# Reading mutations in a minibinder for a PqqD family protein

The target is a PqqD family protein from Priestia megaterium, or possibly one domain of it: MNFQTSQNVVFTETDGEAVVLDIESGIYFGLDEVGVDIWKLIEQHGSSDKVKKNMLKMYDVQEEVLEVQLHTFLESLLEKGLITSV

The starting binder has 92 residues: SKEEENIKKLAKGIIGDLHWAFKNGIKLEYEELPWPGTDTEEGRKKKKELTEIMNEIMKKAEEAVKEKGEITEEDFEELLEIAIEYVRVRRQ

Structure prediction before any mutation:
């Protein structure tokens, strides 16, 4: 699946963690290190398959476990309007 | 220390974000979005704590802007203390 991050965010990052202000939705949200990595990978690649492949290189995790967790996280971002399907 | 500098930097960034948002009349709602692999009792407790602290920061920042038109130096010092607590909890 292909995604795009919201174009109306203020992204405040220090030391691999971030708080993100989405102006359009009015949601201010916290991302841990993994969430920041996913956000940046979506910006770079836009493809959930490419995001998964890059995360398998970055983290010591079973592909089947990562796929479920990534799907859950992306669905959360979609539900809140922080990313959109393209 | 470097860690203390980074904690303060993020804490100040939070206050700056909120100051800007509330000065522009934006209504905010906080959401902690943890990675699903941290959905444990400890992770849920941390999520709740982070949410409570941020809601306190947001309430105080919004009230300052509504009542005074700005976050004053006194408001900033109070908010910074709370925002540092938020960042420390986040890093646990």
């Amino acid at each position: 699946m292909n995604f795009q991050t919201s174009q109306n965010v203020v992204f405040t990052e220090t030391d691999g963690e971030a708080v993100v202000l989405d102006i359009e939705s009015g949601i201010y949200f916290g991302l841990d290190e993994v969430g920041v990595d996913i956000w940046k990978l979506i910006e770079q690649h836009g493809s959930s398959d490419k995001v998964k492949k890059n995360m398998l290189k970055m983290y010591d995790v079973q592909e089947e476990v990562l796929e479920v967790q990534l799907h859950t996280f992306l669905e959360s971002l979609l539900e809140k309007g922080l990313i959109t399907s393209v | 220390s470097k860690e203390e500098e980074n904690i303060k930097k993020l804490a100040k960034g939070i206050i700056g974000d909120l100051h800007w948002a509330f000065k522009n009349g934006i209504k905010l709602e906080y959401e902690e979005l943890p990675w699903p692999g941290t959905d444990t009792e400890e992770g849920r407790k941390k999520k709740k704590e982070l949410t409570e602290i941020m809601n306190e920061i947001m309430k105080k920042a919004e009230e300052a802007v509504k009542e005074k038109g700005e976050i004053t130096e006194e408001d900033f010092e109070e908010l910074l203390e709370i925002a540092i607590e938020y960042v420390r909890v986040r890093r646990q």

The site has two parts. On the target's β-sheet, the binder's strand pairs with Gly26, Tyr28 and Gly30, while the binder's helices reach Thr12, Thr14, Asp15, Glu17, Val19 and Tyr28. Alongside, a binder loop carrying Trp35 and Pro36 meets the target's helices around Val34, Ile38, Gln69 and Phe73.

Nothing here was tested at the bench: all structures and effects on binding come from a model. Each design mutates the reference, the best binder so far, which is initially the starting sequence.

## Design 1

Would dropping L28Q from the panel mean missing a better binder?

Prediction: No, binding declines. In the loop before the binder's strand, Leu28 packs against target Leu21 and Gly26. Glutamine keeps only Gly26, probably because its polar amide is a poor partner for leucine.

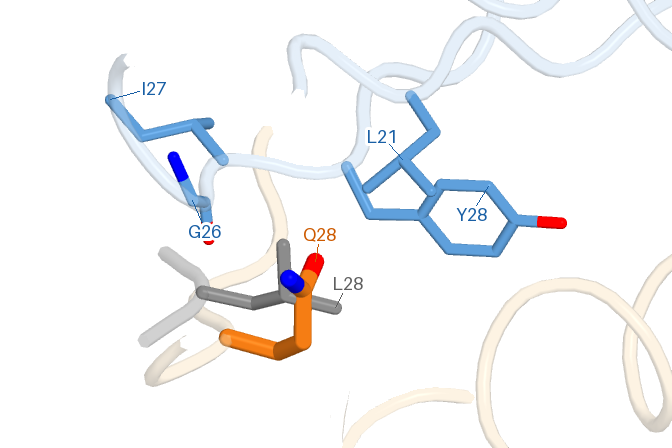
L28Q near target Leu21, Gly26, Ile27 and Tyr28, with the old side chain gray, the new one orange and the target blue. Each close-up shows one of several predicted models, with close polar atoms joined by dashes; the discussion ignores those that don't recur across predictions.

## Design 2

Is there any binding benefit from M54R?

Prediction: None, it is a severe liability. Met54, in the binder's second helix, rests on target Tyr28. Arginine only grazes that ring and target Val19, and the binder's first helix loses contact with target Thr12 and Val19. A charge seems ill suited to this nonpolar patch.

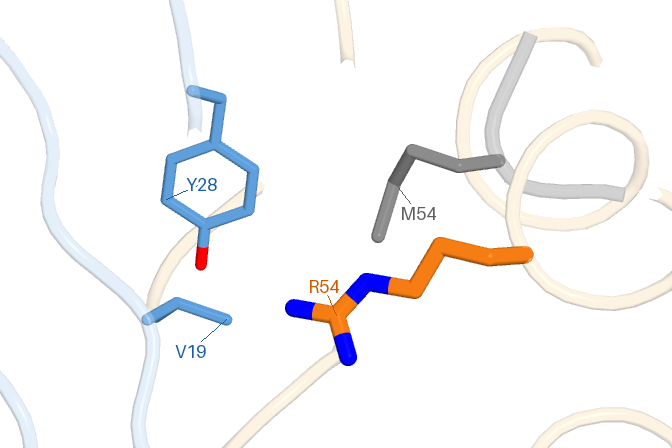
M54R beside target Val19 and Tyr28.

## Design 3

Is it true that D17I+L28M+E32V+R91L would leave binding unaffected?

Prediction: No, binding would drop sharply. In the binder's first helix, Ile17 cannot make aspartate's hydrogen bonds to target Thr12 and Tyr28. In the third, Leu91 gives up salt bridges to target Asp15 and Glu17. Binder Met28 adds contact with target Tyr28, while Val32 hardly reaches target Gly30. The lost polar pairings are plausible causes, but no mutation is isolated.

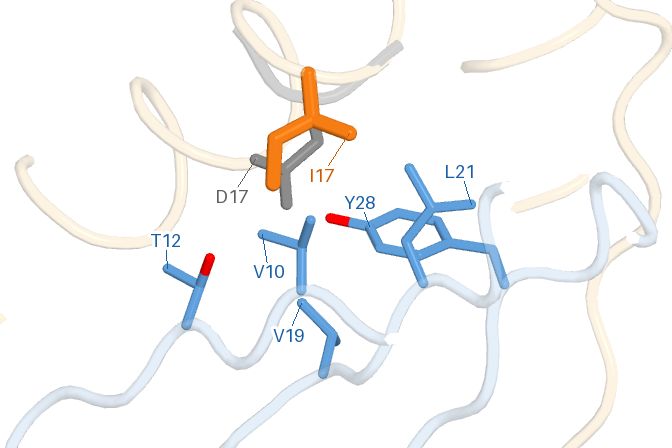
D17I among target Val10, Thr12, Val19, Leu21 and Tyr28.

## Design 4

How does A21W affect the thermodynamic favourability of binding?

Prediction: It goes down. Ala21, in the binder's first helix, just brushes target Leu21. Tryptophan packs against target Leu21 and Ile23, but binder Trp20 loses Ile23 and binder Asp17 stops packing on target Tyr28. The large ring may crowd out its neighbours.

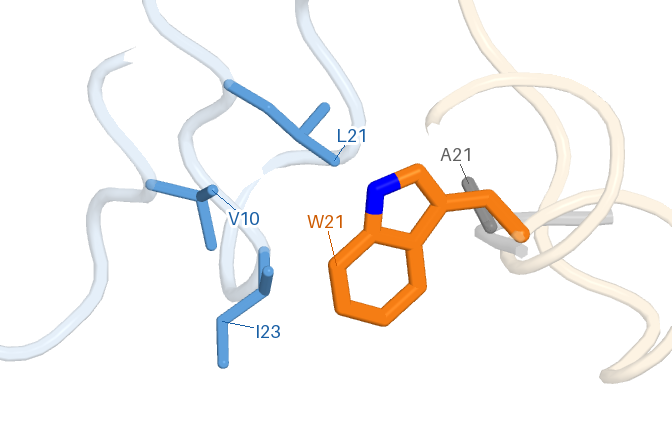
A21W near target Val10, Leu21 and Ile23.

## Design 5

What happens to binding with L18H+E29D+P36A+R90M?

Prediction: It likely falls a long way. Binder His18 still touches target Tyr28, and Asp29 preserves the strand's backbone pairing. However, Ala36 loses proline's contacts with target Gln69, Thr72 and Phe73, and Met90 loses arginine's hydrogen bond to the backbone of target Leu31. Both parts of the site suffer, so blame cannot be assigned.

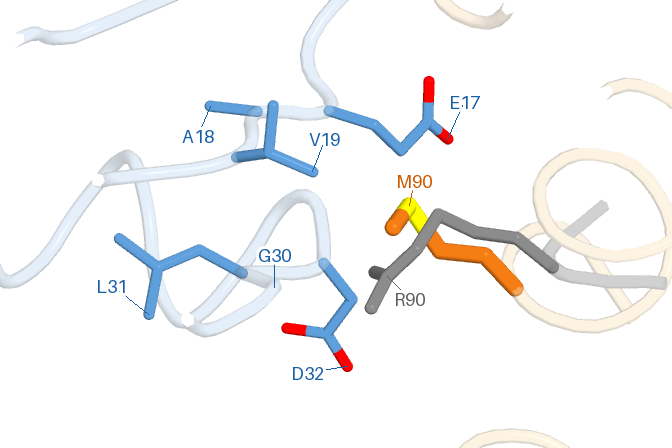
R90M near target Glu17, Gly30, Leu31 and Asp32.

## Design 6

Would skipping Y30F mean overlooking a better binder?

Prediction: No, it binds about the same. On the binder's strand, phenylalanine keeps tyrosine's packing against target Tyr28 and Phe29 and adds Gly30. The hydroxyl appears dispensable, and the reference stays.

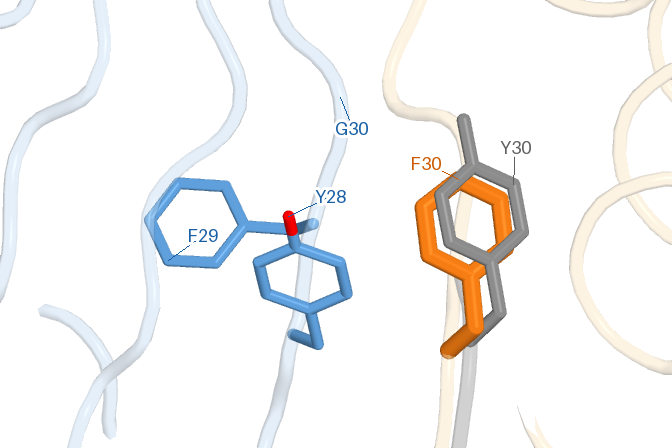
Y30F beside target Tyr28, Phe29 and Gly30.

## Design 7

Does E32S bring any binding benefit?

Prediction: Yes, a benefit is expected. Glu32, on the binder's strand, packs against target Gly30, whereas serine makes no lasting contact. Binder Arg90 trades packing on target Glu17 and Gly30 for a hydrogen bond to the backbone of target Ala18. That shift may help, though the contacts offer no clear explanation. This design becomes the reference.

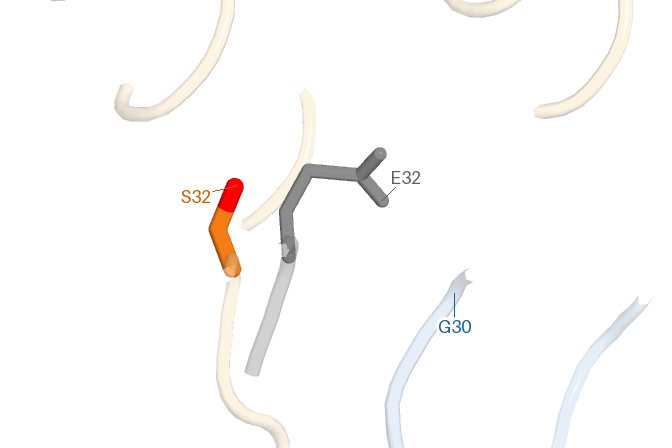
E32S beside target Gly30.

## Design 8

Is it true that K9N makes no difference to binding?

Prediction: No, binding would drop. Lys9, in the binder's first helix, lies against target Thr14, which asparagine scarcely touches. Losing nonpolar packing there may be the cost, and asparagine is also a poor helix former.

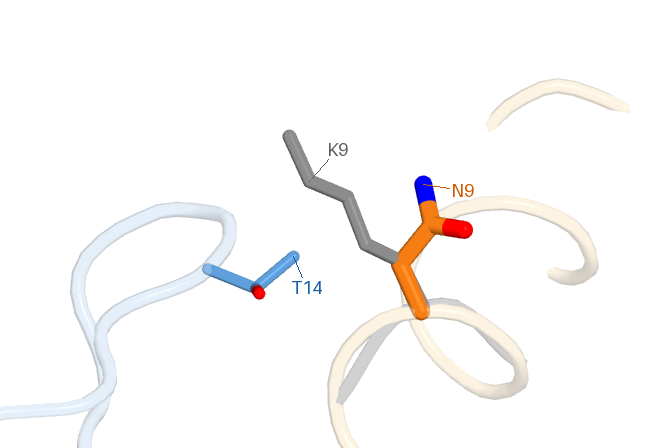
K9N beside target Thr14.

## Design 9

How does L18E+Y30F+P34A+G37P affect the favourability of binding?

Prediction: It goes down steeply. Binder Glu18 loses leucine's contact with target Tyr28, as does binder Met54, while Phe30 stays on that ring. In the binder's loop, Ala34 loses target Ser76, and Pro37 gains packing on target Gln69, Thr72 and Phe73. Y30F was harmless earlier, so suspicion falls on the other mutations, including the charge introduced near target Tyr28.

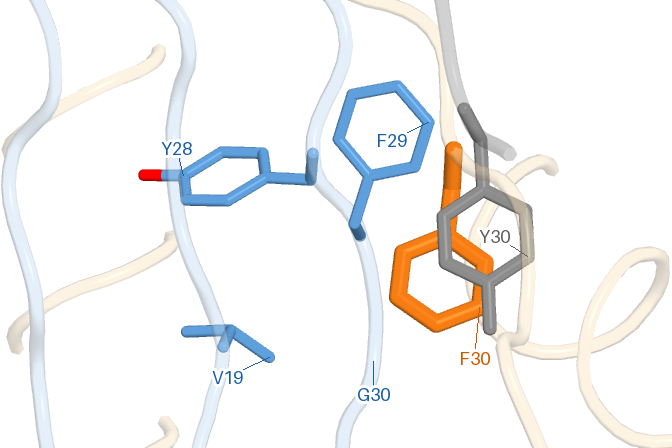
Y30F near target Val19, Tyr28, Phe29 and Gly30.

## Design 10

What happens to binding in the I14F variant?

Prediction: It likely drops sharply. Ile14, in the binder's first helix, fits against target Val19 and Tyr28. Phenylalanine retains only Val19, and binder Leu28 loses target Leu21. Both side chains are hydrophobic, so shape is the probable problem.

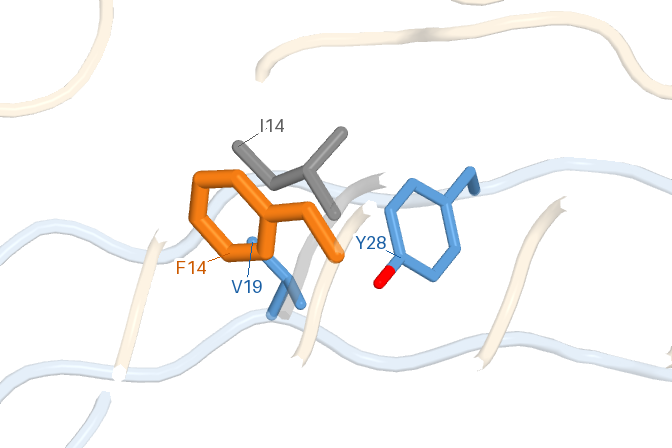
I14F beside target Val19 and Tyr28.

## Design 11

Would leaving K47R off the panel mean missing a better binder?

Prediction: Yes, it binds better. Neither lysine nor arginine at this position in the binder's second helix holds a contact with the target. Elsewhere, binder Thr38 gains a hydrogen bond to target Asp32, while binder Ile14 loses target Val19. The benefit may be indirect, through the loop's positioning. K47R joins E32S in the reference.

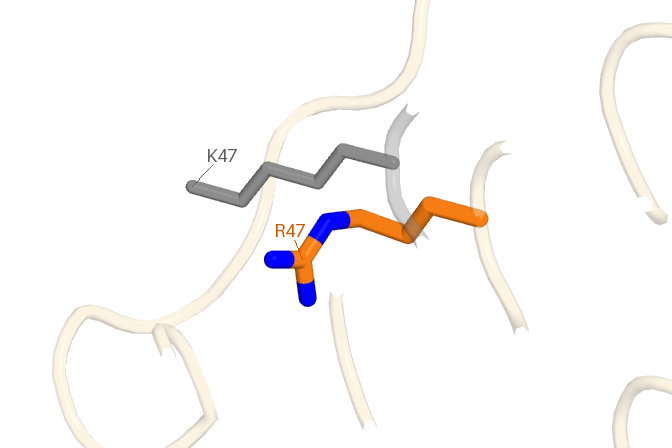
K47R, with no target residue close enough to draw.

## Design 12

Is there any binding benefit from I82L?

Prediction: None, it is a liability. Position 82, in the binder's third helix, has no stable target contact with either residue. Contacts shuffle elsewhere: binder Ile14 regains target Val19, while binder Trp20 loses target Leu21. These exchanges do not explain the decline.

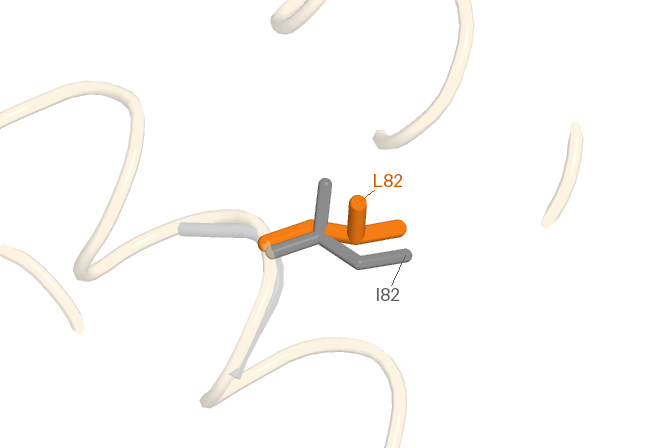
I82L, with the old binder laid onto the new pose and no target residue close enough to draw.

## Design 13

Is it true that M58L would leave binding unaffected?

Prediction: Yes, essentially unaffected. In the binder's second helix, neither methionine nor leucine keeps a hold on the target, and other contacts are unchanged. The reference stays.

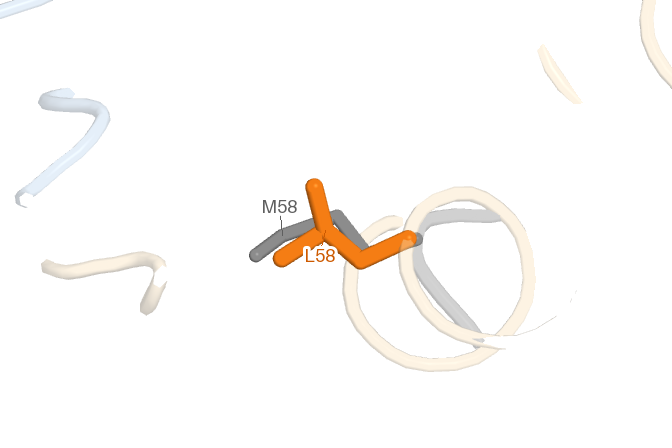
M58L, with no target residue close enough to draw.

## Design 14

How does W20T+Y30F+P36E+M54V affect the favourability of binding?

Prediction: It goes far down, and the complex cannot be modelled reliably. In the reference, binder Trp20 covers target Leu21 and Ile23, Pro36 meets the target's helix at Phe73, and Tyr30 and Met54 touch target Tyr28. Shrinking or charging several nonpolar contacts together may be too much, but the new contacts are unknown.

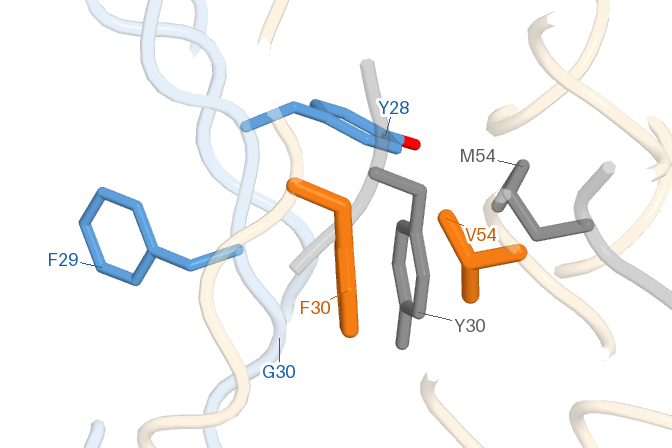
Y30F and M54V near target Tyr28, Phe29 and Gly30.

## Design 15

What happens to binding with K9T+S32E+I82L+V87A?

Prediction: It likely goes up. Binder Thr9 keeps lysine's contact with target Thr14, and the restored Glu32 packs on target Gly30 again. In the binder's third helix, Leu82 stays out of contact and Ala87 loses a faint touch on target Glu17. The contacts do not account for the gain. Since I82L alone was unfavourable and E32S had helped, context seems to matter. All four mutations enter the reference, alongside K47R.

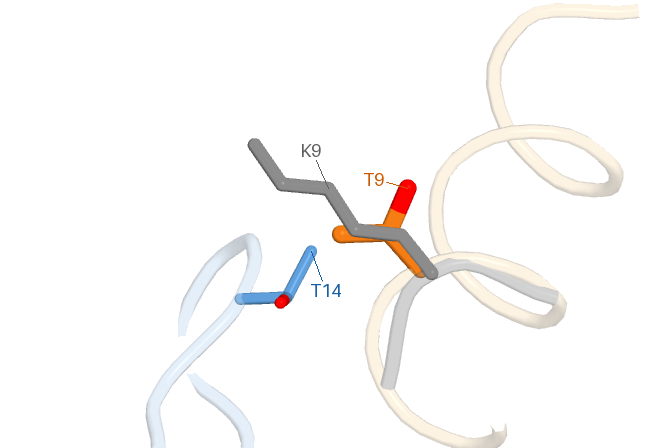
K9T beside target Thr14.

## Design 16

Would passing over W35F mean missing a better binder?

Prediction: No, it binds about the same. Binder Trp35 sits in a pocket between the target's helices. Phenylalanine loses target Leu66 and Leu70 but keeps Val34, Ile38, Met55, Gln69 and Phe73, plus the backbone hydrogen bond to target Asp32. The smaller ring apparently suffices, though the reference retains tryptophan.

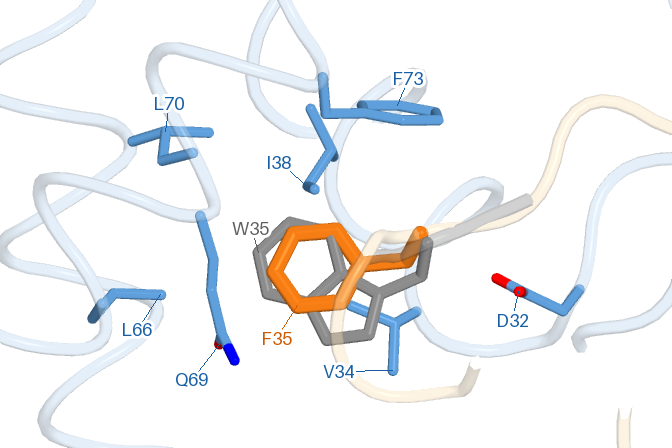
W35F among target Asp32, Val34, Ile38, Leu66, Gln69, Leu70 and Phe73.

## Design 17

Does L10D offer any binding benefit?

Prediction: None, binding weakens. Leu10, in the binder's first helix, packs against target Glu17. Aspartate instead hydrogen-bonds to target Thr14, while binder Asn6 loses its hold on target Thr14 and Asp15. A negative charge may be unwelcome near this acidic turn, despite a new salt bridge from binder Lys46 to target Glu17.

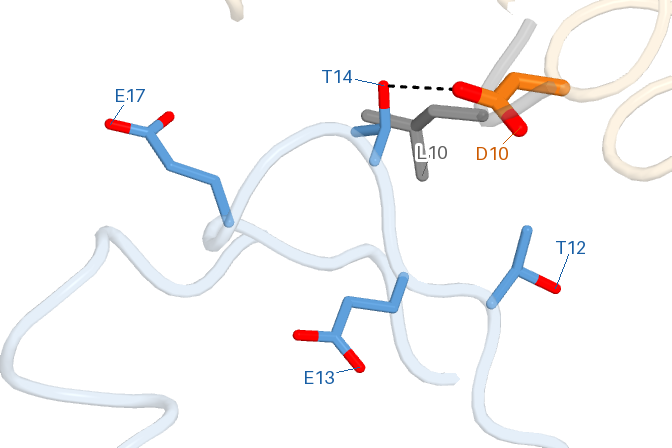
L10D near target Thr12, Glu13, Thr14 and Glu17.

## Design 18

Is it true that G37P would leave binding unchanged?

Prediction: No, binding would drop. Gly37, in the binder's loop, only skims target Gln69. Proline packs against target Gln69, Thr72 and Phe73, but binder Pro36 loses Gln69 and binder Ile14 loses target Tyr28. The rigid backbone may shift the binder enough to outweigh the added packing.

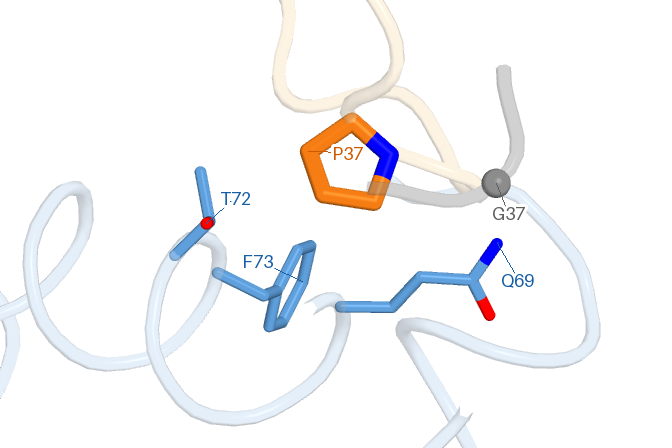
G37P near target Gln69, Thr72 and Phe73, with the old binder laid onto the new pose.

## The best design

Design 15 is best overall, with a confidently modelled interface and far better predicted binding than the start. Its net changes are K9T+K47R+I82L+V87A, since position 32 has returned to glutamate.

Final sequence: SKEEENIKTLAKGIIGDLHWAFKNGIKLEYEELPWPGTDTEEGRKKRKELTEIMNEIMKKAEEAVKEKGEITEEDFEELLELAIEYARVRRQ

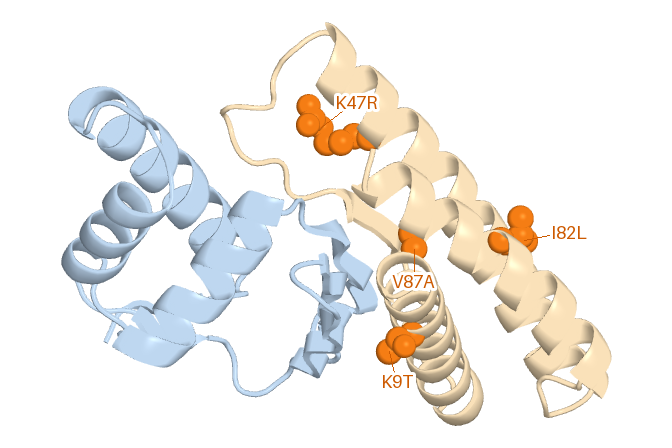
The final complex, with the target pale blue, the binder pale orange and side chains that differ from the start as orange spheres.

## What this target wants

The predictions favor a binder strand, residues 29 to 33, whose backbone pairs with target Gly26, Tyr28 and Gly30. Around target Tyr28, they favor well-fitted nonpolar side chains: binder Ile14, Leu18, Met54, and tyrosine or phenylalanine at 30. Binder Leu28 and Trp20 extend this cover to target Leu21. The target's helical pocket accepts either tryptophan or phenylalanine at binder position 35, with Pro36 and a flexible Gly37 alongside.

The best design also keeps binder Asp17 hydrogen-bonded to target Thr12 and Tyr28, Asn6 and Arg91 paired with target Asp15, and Glu31 with target Lys80, although none was mutated alone. Arg47 is favored without touching the target.

The predictions argue against charge at binder positions 10 and 54, polar amides at 9 and 28, large rings at 14 and 21, and proline at 37. Added contact is no guarantee of better predicted binding, especially when it displaces a neighbour.